User: Which surface of phosphoglycerate dehydrogenase does this minibinder cover?

Target: MAVSPPNNVILYVDGMYPDADLEKRIFGPEFEIVMTSRINSLADLTPEQRERVVGLLIWRVPGPGEELKKFPNLKGVVRMGVGYDIVDRKACAELGVGVMNVPDYGTAEVSEQAISMTLALRRGLLFYHYDRFRGVIDRPRSNPDRPVHQGELDWRVVEDPVIRRMSVQTFGILGLGRIGTASALKAKAFGFRVIFYDPYVPNGFDRAIGVERYRDLDAFLRECDVLSLHCNLNPETRGIIGAREFHLLKKNAIFINTSRGPTYDIEALYDALKDGHLSGAGLDVLPVEPPKAPYPRLVQAYKDGEEWLNGKVIITPHAAYYSPEAYDDIRLKSAETMRAFFSPQQQNVIPPNAL

Starting binder: DEYYEALLQEYIQFFEEVVEAFSVAQLRRFAFYMFEDDDLDEEERRLAQELADVFENTDDPEEIHRQFKRIFRRYARHQHEKARRR

Reply: It covers the target loop from Asp198 to Gly204 and helical patches around Arg178 and Phe205, reaching out to Glu236 and Pro351. The binder's first helix makes most of the contacts, supported by its second and fourth. All structures and binding changes here are computed, not measured.

User: Each trial edits the running best. Give me a call on Glu2→Asp + Tyr4→Thr + Tyr33→Arg: keep, cut, or indifferent?

Reply: Glu2 hydrogen-bonds through backbone to target Arg89, Tyr4 touches target Tyr200 and Glu236, and Tyr33 covers target Gly204, Arg207 and Ala208. Cut; predicted binding worsens sharply. No reliable pose emerges. Losing both rings and putting a positive charge near target Arg207 may contribute.

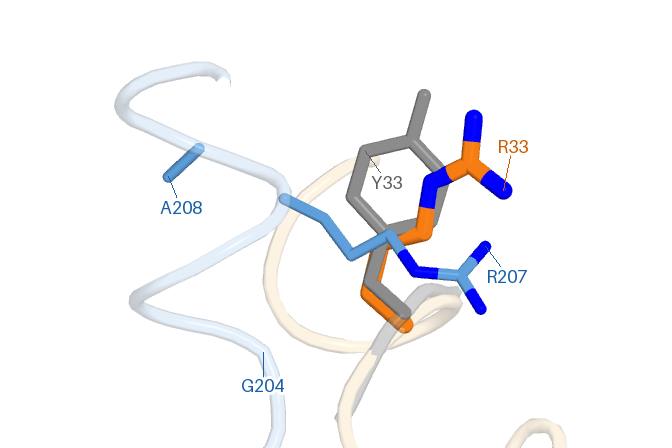
Tyr33→Arg beside target Gly204, Arg207 and Ala208, with the old side chain gray, the new orange and the target blue. These views use one predicted model apiece and draw its polar contacts as dashes; the text goes by what most predictions agree on, which may be fewer bonds.

User: What would you expect from Arg84→Trp?

Reply: Arg84, late in the fourth helix, only grazes target Tyr200. Weaker binding is expected. The binder's placement becomes uncertain, which so marginal a contact doesn't explain.

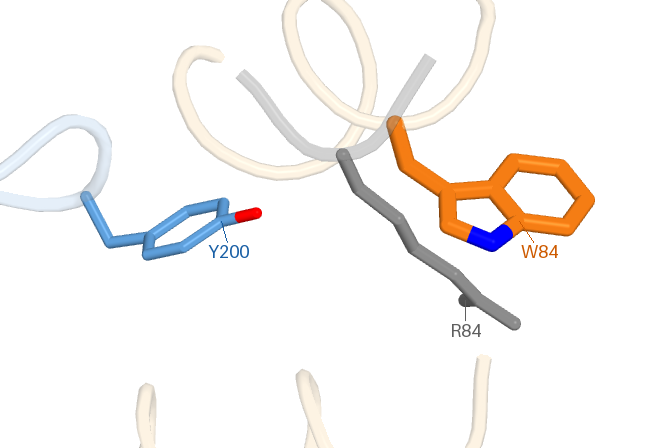
Arg84→Trp near target Tyr200.

User: Is the binder predicted to bind better with Glu17→Asp + Phe30→Met + Glu36→Lys?

Reply: Glu17 and Glu36 form salt bridges with target Arg178 and Arg207 respectively, while Phe30 lies against target Gly204, Phe205 and Ala208. No, it is predicted to bind worse. There is no dependable pose, but shortening one acid and reversing the other's charge could disrupt both bridges.

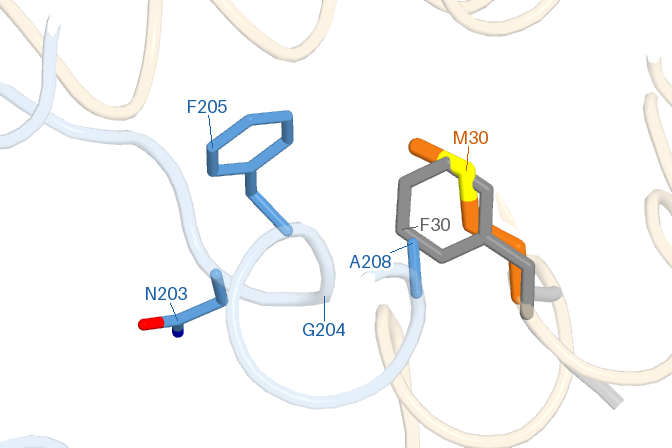
Phe30→Met beside target Gly204, Phe205 and Ala208.

User: Tell me whether Tyr4→Ile + Glu17→Tyr + Phe22→Tyr leaves predicted binding better or worse than the running best.

Reply: Tyr4 hydrogen-bonds to target Glu236, Glu17 pairs with target Arg178, and Phe22, in a loop, touches target Ala208. Far worse, by prediction. The new contacts are unresolved, though isoleucine cannot supply that hydrogen bond, nor tyrosine the salt bridge.

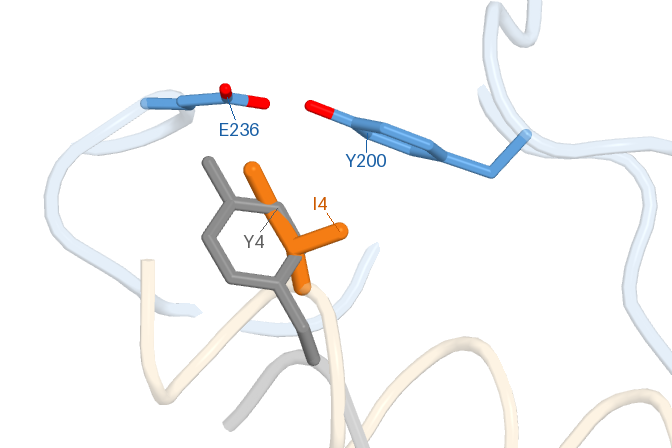
Tyr4→Ile beside target Tyr200 and Glu236.

User: Say whether Tyr11→Glu + Phe14→Arg + Glu36→Ala raises modelled binding.

Reply: Tyr11 hydrogen-bonds to target Asp198, Phe14 nestles among target Gly177, Arg178, Thr181 and Phe205, and Glu36 pairs with target Arg207. It doesn't; predicted binding falls steeply. The model finds no convincing placement. Plausibly, replacing packed rings with charges near like-charged target residues is costly.

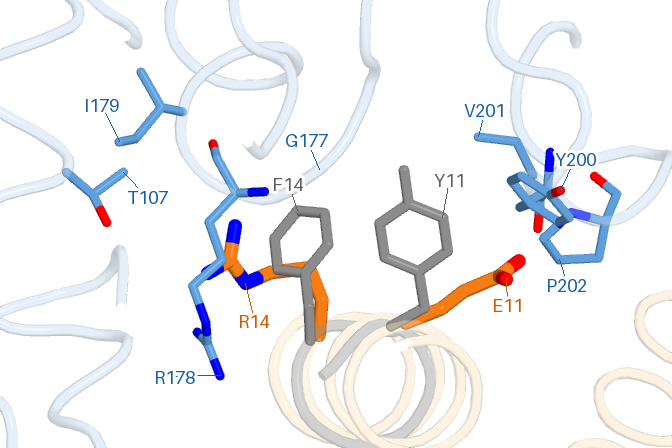
Tyr11→Glu + Phe14→Arg, overlaid on the earlier pose, near target Gly177, Arg178 and Tyr200.

User: Is predicted binding preserved, improved, or reduced following His80→Phe?

Reply: His80, in the fourth helix, rests against target Tyr200. Improved, in the prediction, so Phe80 carries forward. It touches the same tyrosine, and its larger, nonpolar ring probably suits that aromatic surface better.

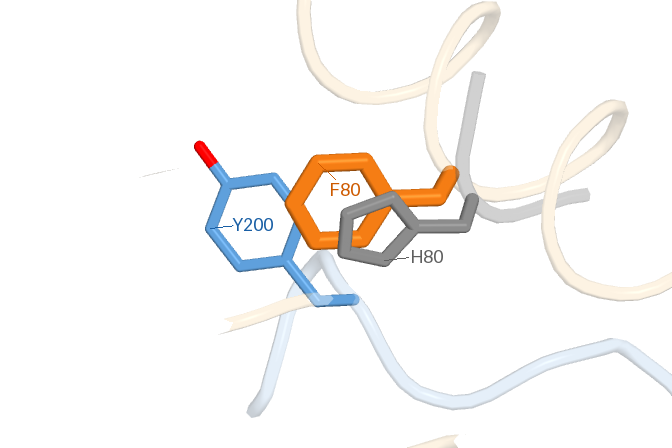
His80→Phe beside target Tyr200.

User: Keep, cut, or indifferent on Glu2→Ala + Phe15→Tyr + Asp37→Glu?

Reply: Glu2 touches target Ala354, Phe15 meets target Val201, Pro202 and Phe205, and Asp37 brushes target Asn203. Keep; predicted binding improves, and all three join the running best. Ala2 touches target Asn353, Tyr15 retains target Pro202 and Phe205, and Glu37 skims target Asn203 and Arg215. Binder Gln79 gains a hydrogen bond to the backbone of target Asn203, which may help, but no single edit can take the credit.

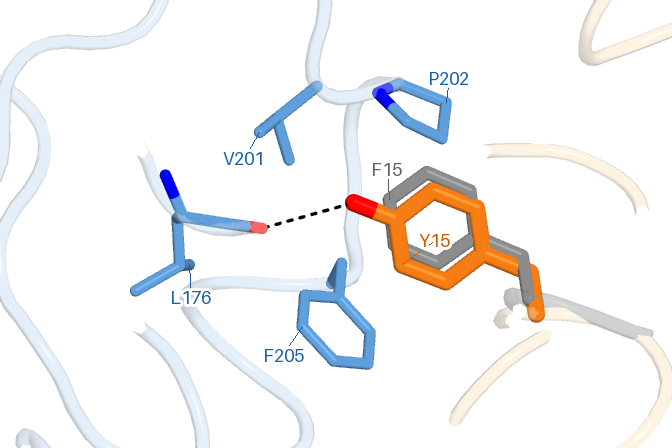
Phe15→Tyr beside target Val201, Pro202 and Phe205.

User: What would you expect if Tyr15→Glu + Tyr33→Thr + Glu36→Asn were applied?

Reply: Tyr15 sits on target Pro202 and Phe205, Tyr33 spans target Gly204, Arg207 and Ala208, and Glu36 pairs with that arginine. The predicted result is weaker binding. Glu15 keeps the same nonpolar neighbors, Thr33 reaches only the arginine, and Asn36 makes no lasting contact. A poorly placed charge, thinner packing and the lost bridge could all matter.

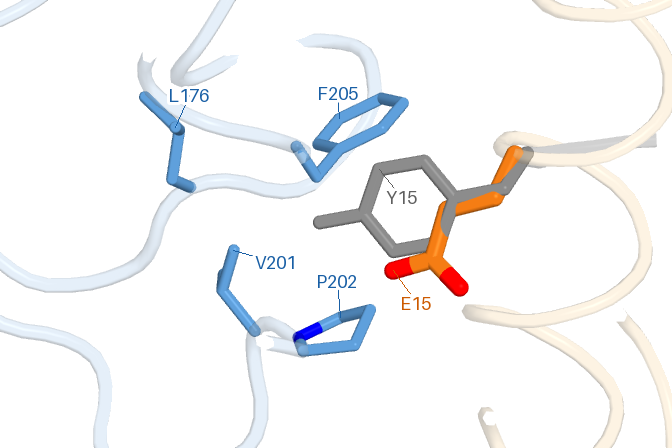
Tyr15→Glu beside target Pro202 and Phe205.

User: Is the binder expected to bind better with Leu7→Trp?

Reply: Leu7, in the first helix, leans on target Tyr200. No, predicted binding is about the same, so leucine stays. Tryptophan keeps that contact and reaches target Asn234, suggesting spare room that offers little reward.

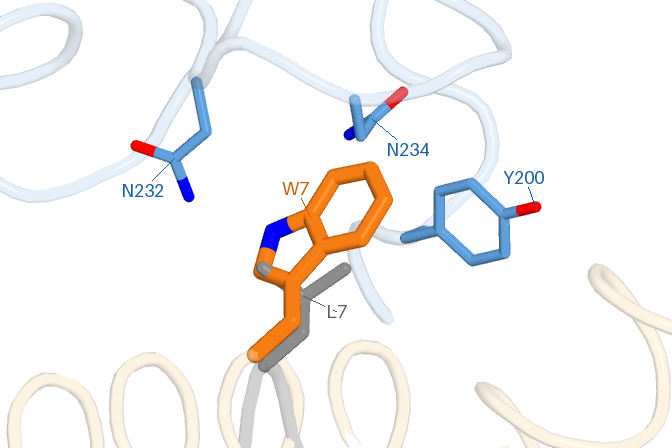
Leu7→Trp near target Tyr200, Asn232 and Asn234.

User: Tell me whether Ala2→Arg + Leu7→Val + Phe80→Leu is better or worse than the running best.

Reply: Ala2 touches target Asn353, while Leu7 and Phe80 both meet target Tyr200. Much worse, as modelled. The replacements keep those partners, but binder Tyr4 loses its packing against target Glu236, and binder Gln79 its bond to the backbone of target Asn203. Smaller side chains may hold target Tyr200 less snugly, though Arg2 could share the blame.

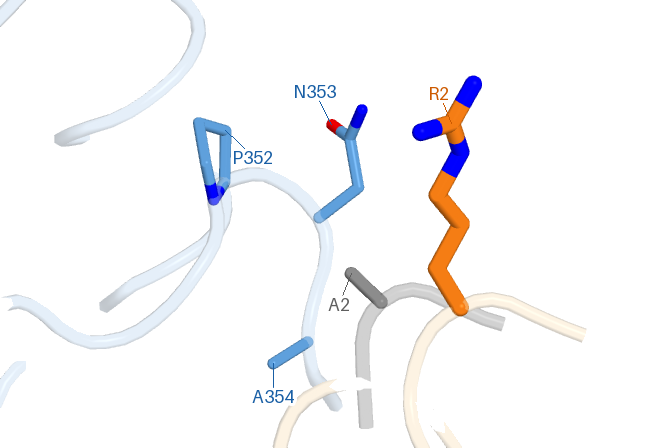
Ala2→Arg near target Pro352, Asn353 and Ala354.

User: Say whether Glu5→His + Asn57→Ala + Phe72→His raises computed binding.

Reply: Glu5 touches target Pro351, Asn57 in the third helix has no consistent target partner, and Phe72 rests on target Pro202. It does, by prediction, and all three carry forward. His5 lies against target Leu355 and hydrogen-bonds to its backbone, Ala57 remains unengaged, and His72 only skims the proline. The new bond is a plausible contributor, but this trial doesn't isolate it.

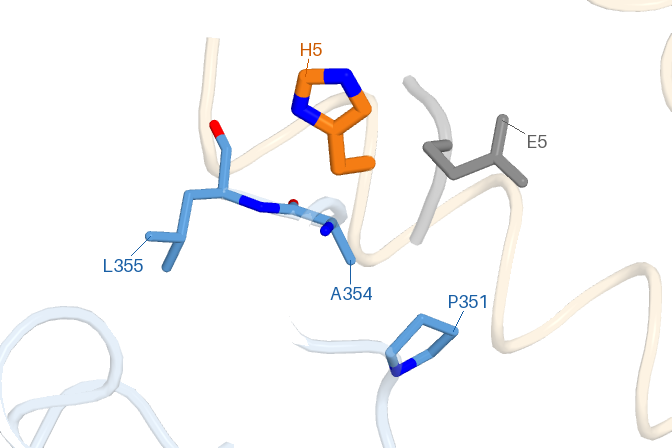
Glu5→His near target Pro351, Ala354 and Leu355.

User: Is modelled binding preserved, improved, or reduced following Leu7→Trp + Phe22→Trp + His72→Tyr?

Reply: Leu7 contacts target Tyr200, Phe22 contacts target Ala208, and His72 grazes target Pro202. Greatly reduced, the prediction says. Trp7 adds target Asn234, Trp22 adds target Phe205 and Ile209, and Tyr72 stays marginal, while binder Tyr75 loses its packing against target Asn203. These contacts don't explain so large a drop.

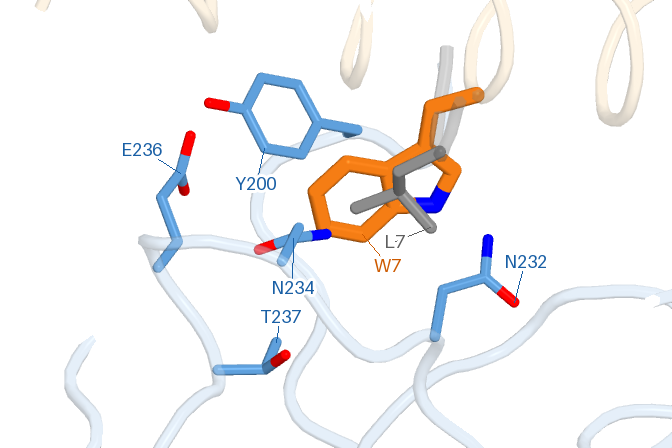
Leu7→Trp near target Tyr200, Asn234 and Glu236.

User: Give me a call on Ala6→Ser + Glu37→Asp + Phe80→Tyr.

Reply: Ala6 touches target Tyr84, Glu37 now hydrogen-bonds to target Asn203, and Phe80 meets target Tyr200. Cut; predicted binding worsens. Ser6 adds a hydrogen bond to target Arg89 and Tyr80 keeps its partner, but Asp37 hardly reaches the asparagine. The shorter acid or the cost of burying new hydroxyls may outweigh the added bond.

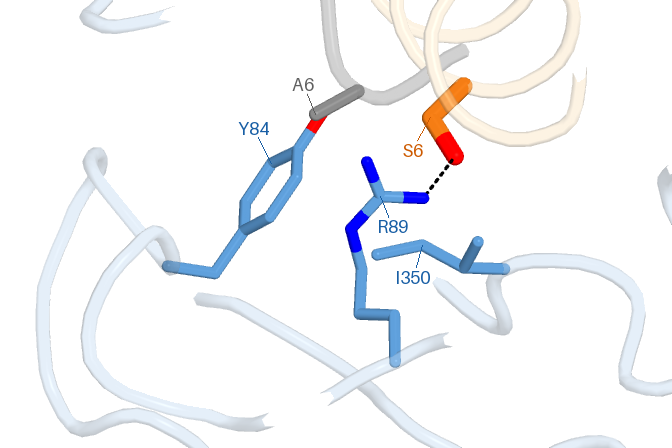
Ala6→Ser beside target Tyr84 and Arg89.

User: What would you expect from Leu7→Trp alone on the current running best?

Reply: Leu7 still rests on target Tyr200. Expect roughly unchanged binding, so leucine stays. Trp7 again adds target Asn234 without evident benefit. This suggests that the large loss alongside Phe22→Trp + His72→Tyr stems from one of those edits or from the combination.

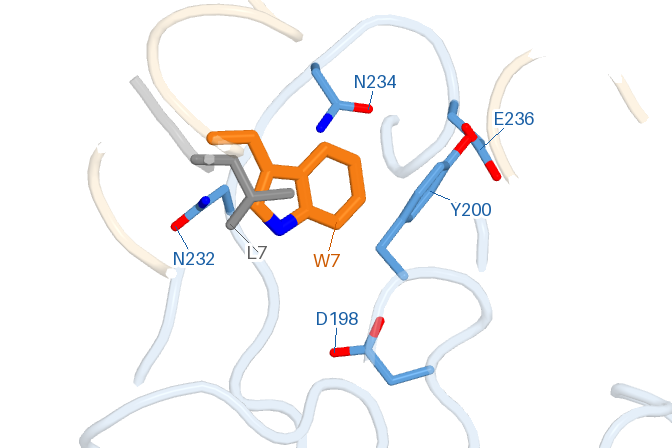
Leu7→Trp near target Asp198, Tyr200 and Asn234.

User: Is the binder predicted to bind better with Phe30→Glu + Tyr33→Ile + Glu36→Asp?

Reply: Phe30 and Tyr33, in the second helix, cover target Gly204 and Ala208, and Glu36 bridges to target Arg207. No, predicted binding is far worse. No trustworthy pose results. Flat rings probably suit the surface these small target residues expose better than a carboxylate or a branched chain does.

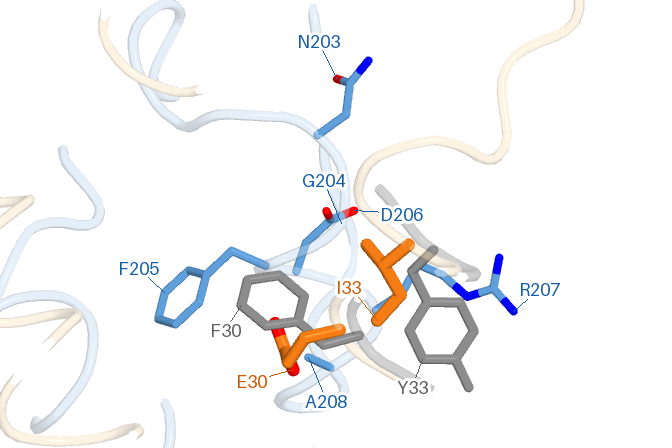
Phe30→Glu + Tyr33→Ile, overlaid on the earlier pose, near target Gly204, Phe205, Arg207 and Ala208.

User: Tell me whether Ala6→Tyr + Phe14→Thr + Phe80→Ile leaves predicted binding better or worse.

Reply: Ala6 touches target Tyr84, Phe14 fits among target Gly177, Arg178, Thr181 and Phe205, and Phe80 meets target Tyr200. Worse, as computed. Tyr6 hydrogen-bonds to target Asn232, while binder Glu10 loses its own bond there. Thr14 keeps only target Arg178 and Thr181, and Ile80 merely brushes target Tyr200 and Pro202. Lost aromatic packing is a likely contributor.

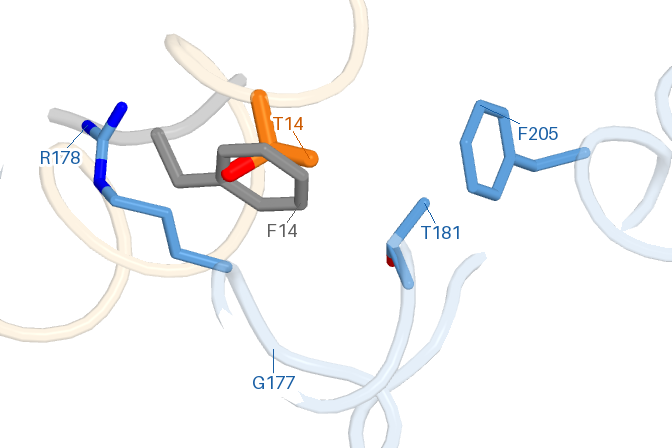
Phe14→Thr among target Gly177, Arg178, Thr181 and Phe205.

User: Which design is best overall?

Reply: The one carrying Glu2→Ala + Glu5→His + Phe15→Tyr + Asp37→Glu + Asn57→Ala + Phe72→His + His80→Phe. It is predicted to bind far better than the start, with a confidently modelled interface.

Final binder: DAYYHALLQEYIQFYEEVVEAFSVAQLRRFAFYMFEEDDLDEEERRLAQELADVFEATDDPEEIHRQFKRIHRRYARHQFEKARRR

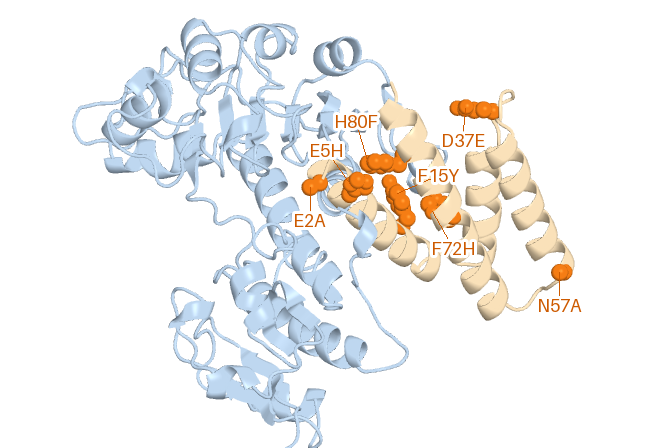
The final complex, with the target pale blue, the binder pale orange and side chains that differ from the start as orange spheres.

User: What does this target want from a binder?

Reply: The predictions favor a largely aromatic face edged with polar contacts. Binder Tyr4, Leu7, Tyr11 and Phe80 gather around target Tyr200, and phenylalanine in place of His80 is the only gain traced to a single edit. Binder Phe14, Tyr15 and Phe30 surround target Phe205, while binder Tyr33 covers target Gly204 and Ala208.

The favored design keeps glutamates at binder positions 17 and 36 for target Arg178 and Arg207. Its hydrogen bonds run from binder Tyr11 to target Asp198, binder Glu10 to target Asn232, binder His5 to target Leu355, and binder Glu37 and Gln79 to target Asn203.

The predictions disfavor making the central rings small or charged, or disturbing the salt bridges, though that evidence comes from combined edits. Extra bulk is no shortcut either: tryptophan leaves predicted binding flat at binder position 7 and lowers it at position 84.